Q: The target is a YcaO domain-containing protein from Bacillaceae, possibly just one domain of it: MKIRSIRKCVELEVFDIHIKRGFTIIIEVFNRSNDYVGFAMTTYQKYECFTGVGYHKNQKECALAAYNDLLSQISRDCTLK

The starting binder is a nanobody, numbered sequentially along its chain: QVQLVESGGGLVRPGGSLRLSCAASGSTDSIEFMGWYRQAPGKQRELVARISTGGLTNYADSVKGRFTISRDNAKNAVYLQMNSLKPEDTAVYYCNALEIGYRARAYWGQGTQVTVSS

Predicted complex (target, then binder):
């Protein structure tokens, strides 16, 4: 799945990434003084409490960093269980 | 570490009102944003409203004009006044807090059920 939408709101951009039916990752990217911070969350039930965090000077790279951090947390949970 | 406790959910008829409260406790000095997300069964979790320490607000289009978010920075609390409730507002409402400083973190409450039904 690829980025389906980008919504602009005050002080943030929202990225929706549809992986498959029932598995969407939503990434909120906030502007800081010299870069961005991103928070990634998912609709996949057992991982709804996980939040990926990313940082970058570029908005899209920031979203990717948060996305990868979320996926790494999910991957560790599945491996350990 | 930050703990968030929601209250104020319940059952209400269409056209009714509810007021949600969320209080943050613990190490709250770095919280910049507080807000509310909601999730109905089988739906994506979505932002409902968010407010900054400076009072800047952001609302989902579906709730604009009906919902009002407010914040008491001294109490580290956020409130959501929900008016003109519709059946499609039925969801679990989650309080959220964001630290966006050097080490960013997101905190979530356990959720409070809001049911709008005739």
């Amino acid at each position: 799945m690829k980025i389906r939408s980008i919504r602009k709101c005050v002080e943030l951009e929202v990225f929706d990434i549809h992986i498959k039916r029932g598995f969407t990752i939503i990434i909120e990217v906030f502007n800081r003084s010299n870069d961005y911070v991103g928070f990634a969350m998912t609709t996949y039930q057992k991982y709804e409490c996980f939040t990926g965090v990313g940082y970058h000077k570029n908005q899209k790279e920031c979203a990717l960093a948060a996305y990868n951090d979320l996926l790494s947390q999910i991957s560790r949970d599945c491996t350990l269980k | 570490q930050v703990q968030l406790v929601e209250s104020g959910g319940g059952l209400v008829r269409p056209g009714g009102s509810l007021r949600l409260s969320c209080a943050a406790s613990g190490s709250t000095d770095s919280i910049e944003f507080m807000g509310w997300y909601r999730q109905a069964p089988g739906k994506q979790r979505e932002l409902v409203a968010r407010i900054s320490t400076g009072g800047l607000t952001n609302y989902a289009d579906s709730v604009k004009g009906r919902f009002t978010i407010s914040r008491d920075n001294a109490k580290n609390a956020v409130y959501l006044q929900m008016n003109s409730l519709k059946p499609e507002d039925t969801a679990v409402y989650y309080c959220n807090a964001l630290e966006i400083g050097y080490r960013a973190r997101a905190y979530w409450g356990q959720g409070t059920q809001v049911t709008v039904s005739s």

Where do they meet?

A: Mainly on the target's strands. The binder's Phe33 and Leu98 rest against target Phe30, while Leu98, Ile100, Ala104 and Ala106 of CDR3 surround target Phe39. The binder's Arg50 forms a salt bridge with target Glu28, and its Tyr37 hydrogen-bonds to the same residue. All structures and outcomes here are computed predictions, not measurements.

Q: What does Arg105→Lys in the binder's CDR3 do?

A: Predicted binding is essentially unchanged. Both side chains are positively charged and only graze target Phe39. Binder Tyr37 loses touch with target Met41, at no evident cost. The starting design remains the running best.

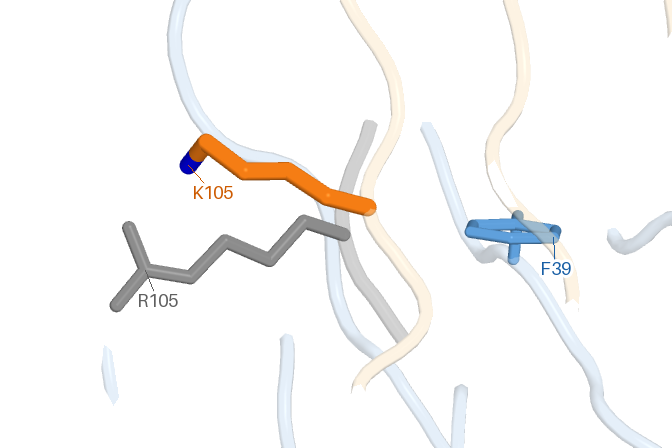
Arg105→Lys beside target Phe39, with the old side chain gray, the new one orange and the target's residues blue. Here and below, any dashes link polar atoms that lie close in one sampled model; a bond that most other predictions lack is treated as absent in the text.

Q: And Leu98→Glu/Arg103→Pro, both in CDR3?

A: Predicted affinity falls sharply, and the mutant has no reliable placement. Leu98 lies against target Phe30 and Phe39, whereas Arg103 only brushes Tyr55. A charge between two aromatic rings is probably costly, though proline could also distort the loop.

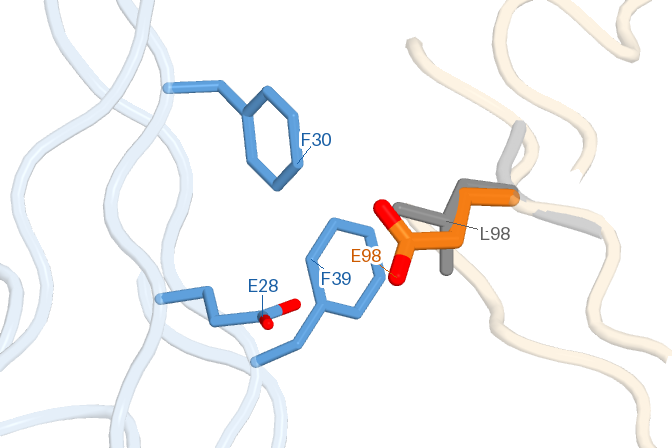
Leu98→Glu laid onto the earlier pose, with target Glu28, Phe30 and Phe39.

Q: What about Arg50→Met/Leu56→Lys in CDR2?

A: It comes out behind in the prediction, with its docking uncertain. Methionine cannot keep Arg50's salt bridge to target Glu28. Lysine might seem to suit Leu56's neighbor, target Glu11, but any benefit fails to rescue the pair.

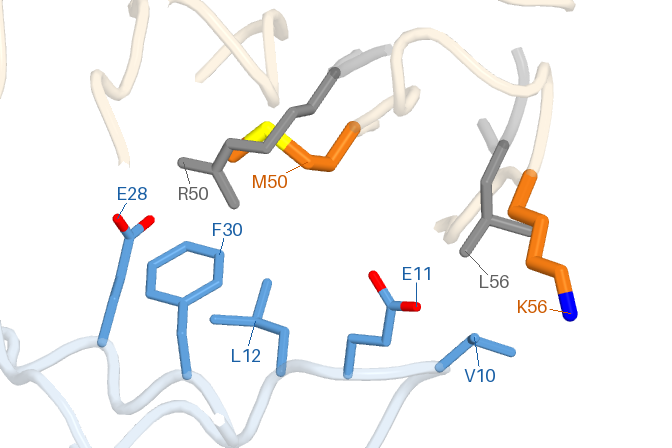
Arg50→Met/Leu56→Lys with target Val10, Glu11, Leu12, Glu28 and Phe30.

Q: How does Arg105→Leu/Ala106→Leu fare?

A: Predicted binding is reduced, and no dependable arrangement emerges. Arg105 is peripheral, but Ala106 sits against target Phe39 and Thr51, where leucine may not fit.

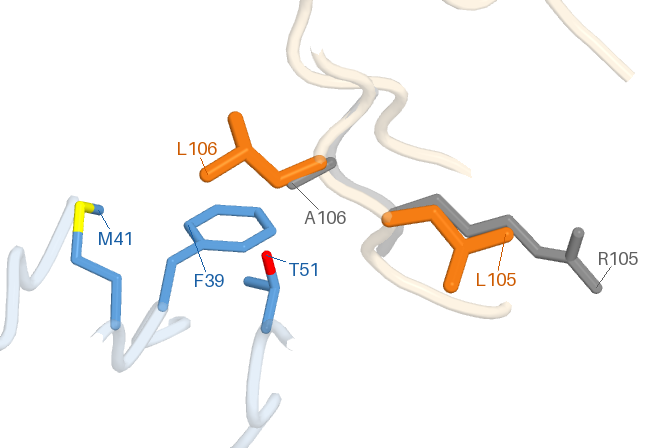
Arg105→Leu/Ala106→Leu laid onto the earlier pose, with target Phe39, Met41 and Thr51.

Q: And Arg103→Lys/Ala106→Val?

A: Predicted affinity falls, leaving the mutant's position in doubt. Lysine preserves the charge at a position that hardly meets the target, so suspicion rests on valine's extra bulk beside target Phe39 and Thr51.

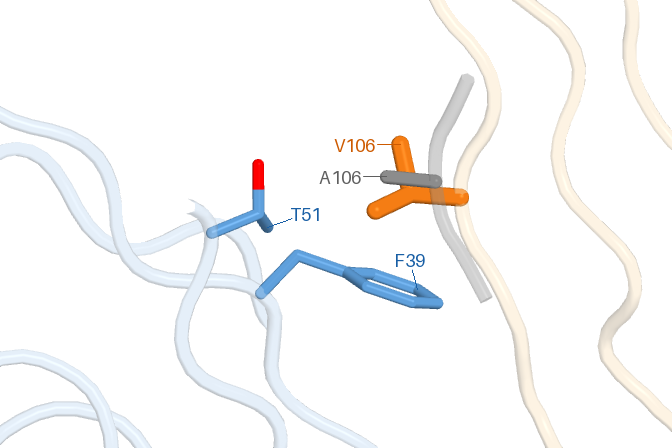
Ala106→Val with target Phe39 and Thr51.

Q: What happens with Ile100→Val/Ala106→Ile?

A: This mutant comes out behind in the prediction, with no trustworthy fit. Ile100 touches target Val37 and Phe39, and its backbone hydrogen-bonds to Arg32. Valine shortens it by one carbon, but enlargement at 106 is the common thread in these three losses.

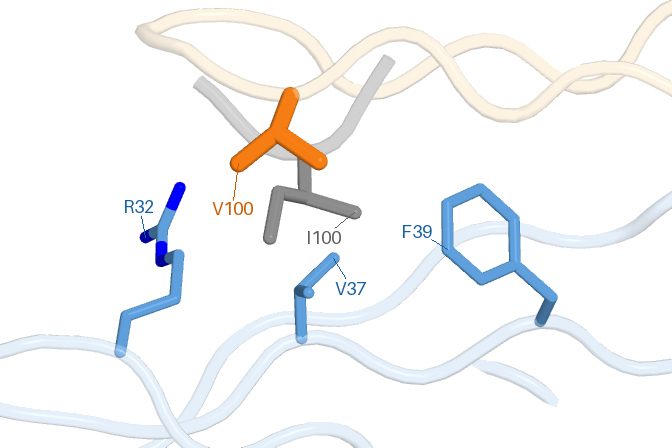
Ile100→Val laid onto the earlier pose, with target Arg32, Val37 and Phe39.

Q: What does Ala104→Phe in CDR3 do?

A: Predicted binding is improved, making this the running best. Alanine touches target Phe39 and Tyr55, with a backbone hydrogen bond to the latter. Phenylalanine gives up that bond but keeps both neighbors and reaches Val53.

The binder also shifts. Its Tyr37 trades target Met41 for Ile26, its Gln44 hydrogen-bonds to Thr24, and its Arg45 replaces Gln44 against Thr43, while its Gln39 loses a hydrogen bond to Glu48. The gain could come from the ring's hydrophobic contact or from this new seating.

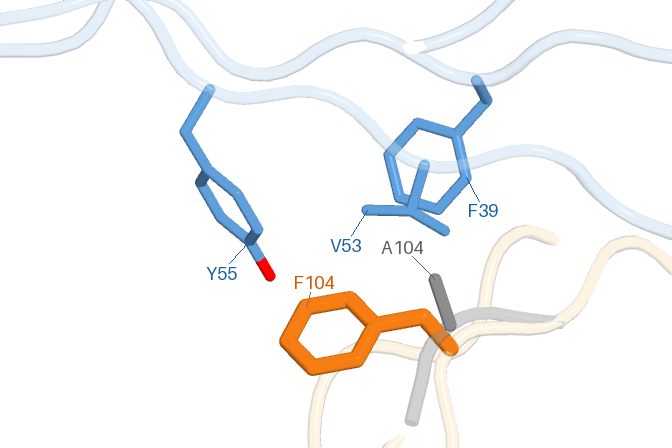
Ala104→Phe with target Phe39, Val53 and Tyr55, the old binder laid onto the new pose.

Q: With Phe104 carried forward, what about Arg105→Tyr?

A: Predicted affinity drops steeply, and the docking becomes unreliable. Arg105 only skims target Phe39, Cys49 and Thr51, so its contacts don't explain the loss. Since lysine was tolerated earlier, a flexible, positive side chain may matter here.

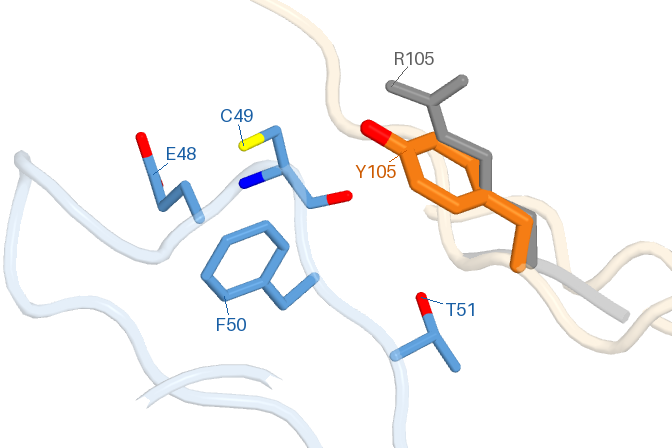
Arg105→Tyr laid onto the earlier pose, with target Glu48, Cys49, Phe50 and Thr51.

Q: And Leu98→Ala/Ala106→Val?

A: It comes out far behind in the prediction, without a settled position. Alanine removes most of the side chain that spans target Phe30 and Phe39. Valine adds bulk where Ala106 now touches Met41 and makes a backbone hydrogen bond to Thr51. Either could be responsible.

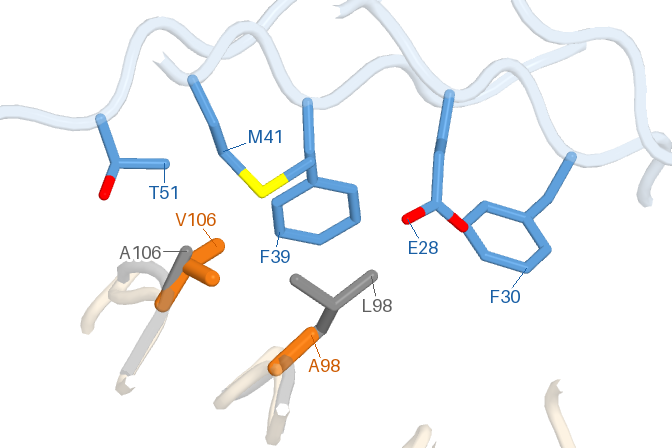
Leu98→Ala/Ala106→Val laid onto the earlier pose, with target Glu28, Phe30, Phe39, Met41 and Thr51.

Q: What does Arg50→Glu do alone?

A: Predicted binding is greatly reduced, and the mutant cannot be placed with confidence. Arg50 lies along target Leu12 and Phe30 and pairs with Glu28. Glutamate would replace that attraction with repulsion, which suggests the salt bridge is important.

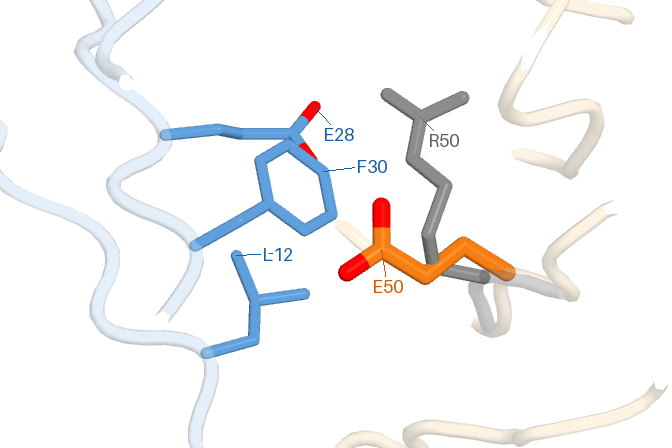
Arg50→Glu laid onto the earlier pose, with target Leu12, Glu28 and Phe30.

Q: How about Phe33→Tyr/Ile100→Val?

A: Predicted affinity falls a long way, with no convincing arrangement. Phe33 in CDR1 meets target Phe30, and Ile100 meets Phe39. One gains a polar hydroxyl and the other loses a methyl group, but this mutant cannot separate their effects.

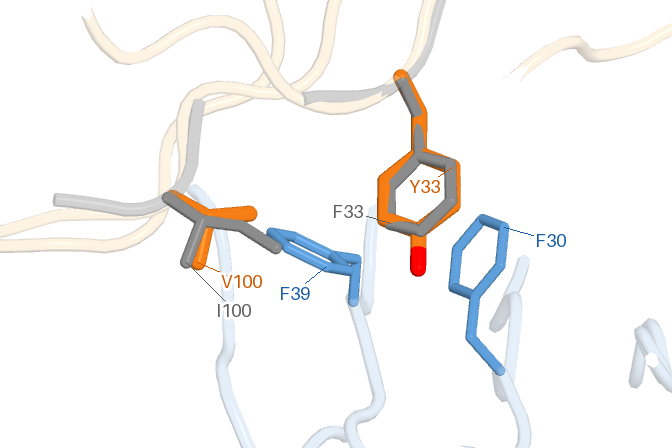
Phe33→Tyr/Ile100→Val laid onto the earlier pose, with target Phe30 and Phe39.

Q: And Asn58→Tyr/Ile100→Val?

A: This pair comes out ahead in the prediction and joins Phe104 in the running best. Position 58 in CDR2 touches target Leu12 before and after, and a ring plausibly covers that leucine better than a small amide does. Val100 keeps the Phe39 contact. Neither mutation can take sole credit, but valine is evidently acceptable, which points to Tyr33 as the previous mutant's problem.

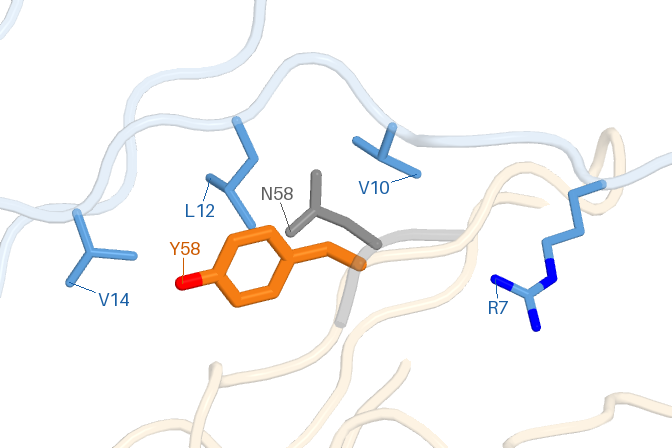
Asn58→Tyr with target Arg7, Val10, Leu12 and Val14.

Q: What happens with Leu56→Ala/Tyr58→Phe?

A: Predicted binding stays about level, so the running best stands. Leu56 rests against target Lys8, Cys9 and Val10, while alanine makes no lasting contact. Phe58 still meets Leu12. Unless the effects cancel, both Leu56's loop contacts and Tyr58's hydroxyl seem dispensable.

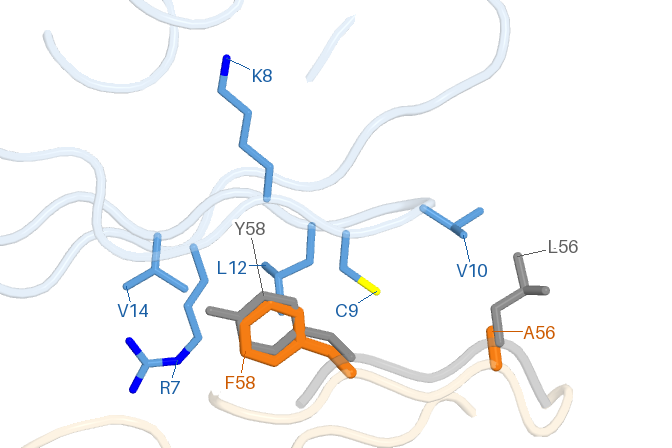
Leu56→Ala/Tyr58→Phe with target Arg7, Lys8, Cys9, Val10, Leu12 and Val14.

Q: And Gly55→Ser/Thr57→Glu in CDR2?

A: Predicted affinity hardly moves, and neither mutation is kept. Binder position 55 has no consistent partner either way. Glu57 retains threonine's backbone hydrogen bond with target Val10 and adds a salt bridge to Arg7. Water may compete with that pairing enough to offset its value.

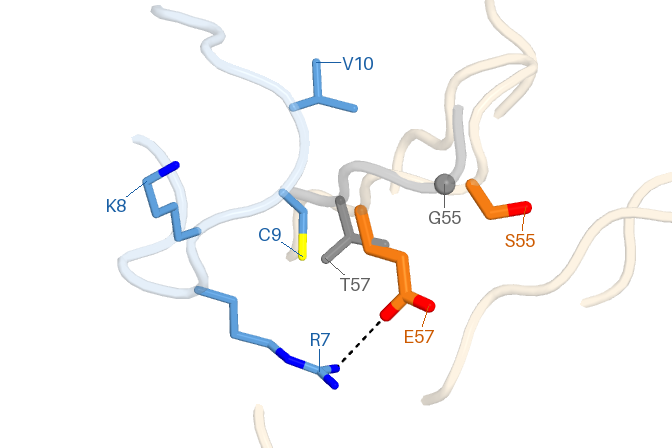
Gly55→Ser/Thr57→Glu with target Arg7, Lys8, Cys9 and Val10.

Q: What about Ser52→His/Val100→Arg?

A: Predicted binding is much reduced, and the placement is uncertain. Ser52 in CDR2 just brushes target Val10, and histidine may crowd it. Arginine replaces a hydrophobic partner of target Phe39 with a positive charge near Arg32, another possible cause.

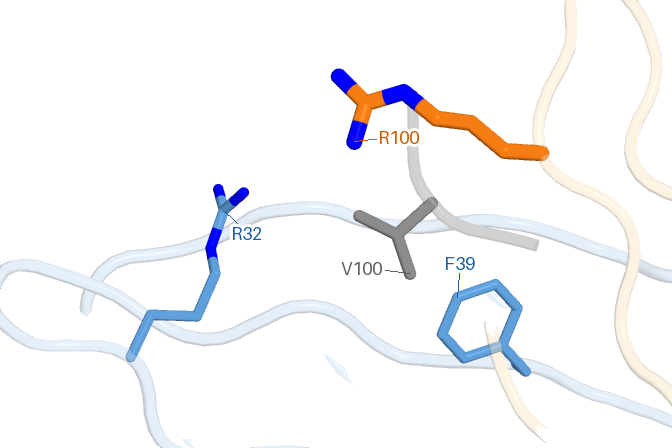
Val100→Arg with target Arg32 and Phe39.

Q: How does Tyr58→Gly/Leu98→Ile fare?

A: It comes out far behind in the prediction, and the binder shifts. Gly58 scarcely reaches target Leu12, while Ile98 keeps Phe39 but exchanges Phe30 for Met41. Binder Arg50 loses target Leu12, Val100 loses Phe39, and Gln44 no longer nestles against Thr24.

New contacts, from binder Phe33 to Phe39, Leu47 to Val14 and Phe104 to Thr51, don't compensate. Both the missing ring and isoleucine's different branching may contribute.

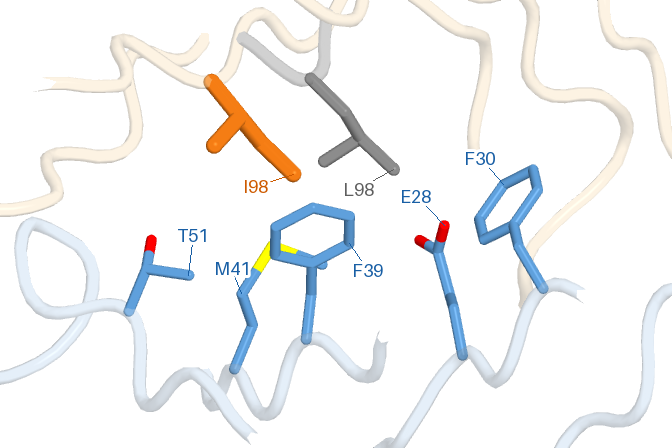
Leu98→Ile with target Glu28, Phe30, Phe39, Met41 and Thr51.

Q: And Glu99→Arg/Phe104→Ala in CDR3?

A: Predicted affinity rises, and this becomes the running best. Position 99 only grazes target Phe39 with either charge. Phe104 touches target Val37, Phe39, Val53 and Tyr55, whereas alanine retains just Val53. The contacts don't explain the gain. The charge reversal may help, or the ring may no longer be useful in this background, but neither is isolated.

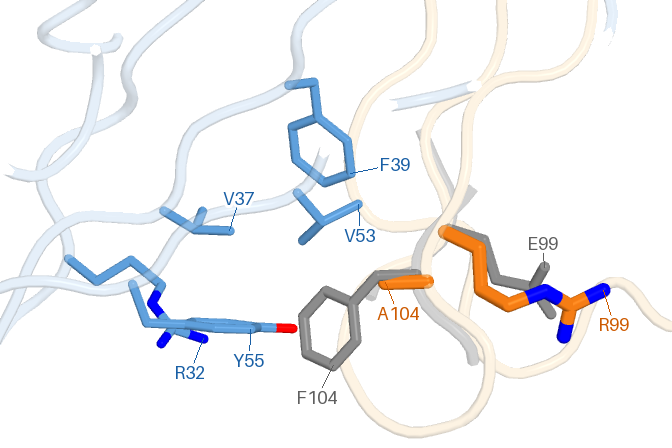
Glu99→Arg/Phe104→Ala with target Arg32, Val37, Phe39, Val53 and Tyr55.

Q: Which design is best overall?

A: That one, which comes out far ahead of the start in the prediction and has a confidently modelled interface. It carries Asn58→Tyr/Glu99→Arg/Ile100→Val, with position 104 back to alanine.

Its sequence is: QVQLVESGGGLVRPGGSLRLSCAASGSTDSIEFMGWYRQAPGKQRELVARISTGGLTYYADSVKGRFTISRDNAKNAVYLQMNSLKPEDTAVYYCNALRVGYRARAYWGQGTQVTVSS

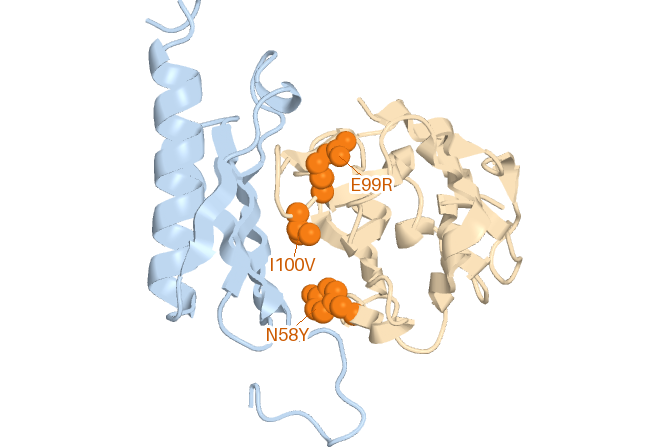
The final complex, with the target pale blue, the binder pale orange and side chains that differ from the start as orange spheres.

Q: What does this target want from a binder?

A: The predictions favor hydrophobic cover for target Phe30 and Phe39, supplied by binder Phe33, Leu98 and valine or isoleucine at 100. They favor Arg50 opposite target Glu28, alongside Tyr37's hydrogen bond, and an aromatic ring at 58 against target Leu12. Small Ala106 suits the spot by target Met41 and Thr51. Position 104 can be alanine or phenylalanine depending on context, and the best design pairs alanine with Arg99. Positions 55 to 57 look more forgiving.

The predictions most clearly disfavor glutamate at 50 and tyrosine at 105. On evidence from paired mutations, they also argue against replacing Leu98, enlarging Ala106, adding a hydroxyl to Phe33, or putting a charge at 100.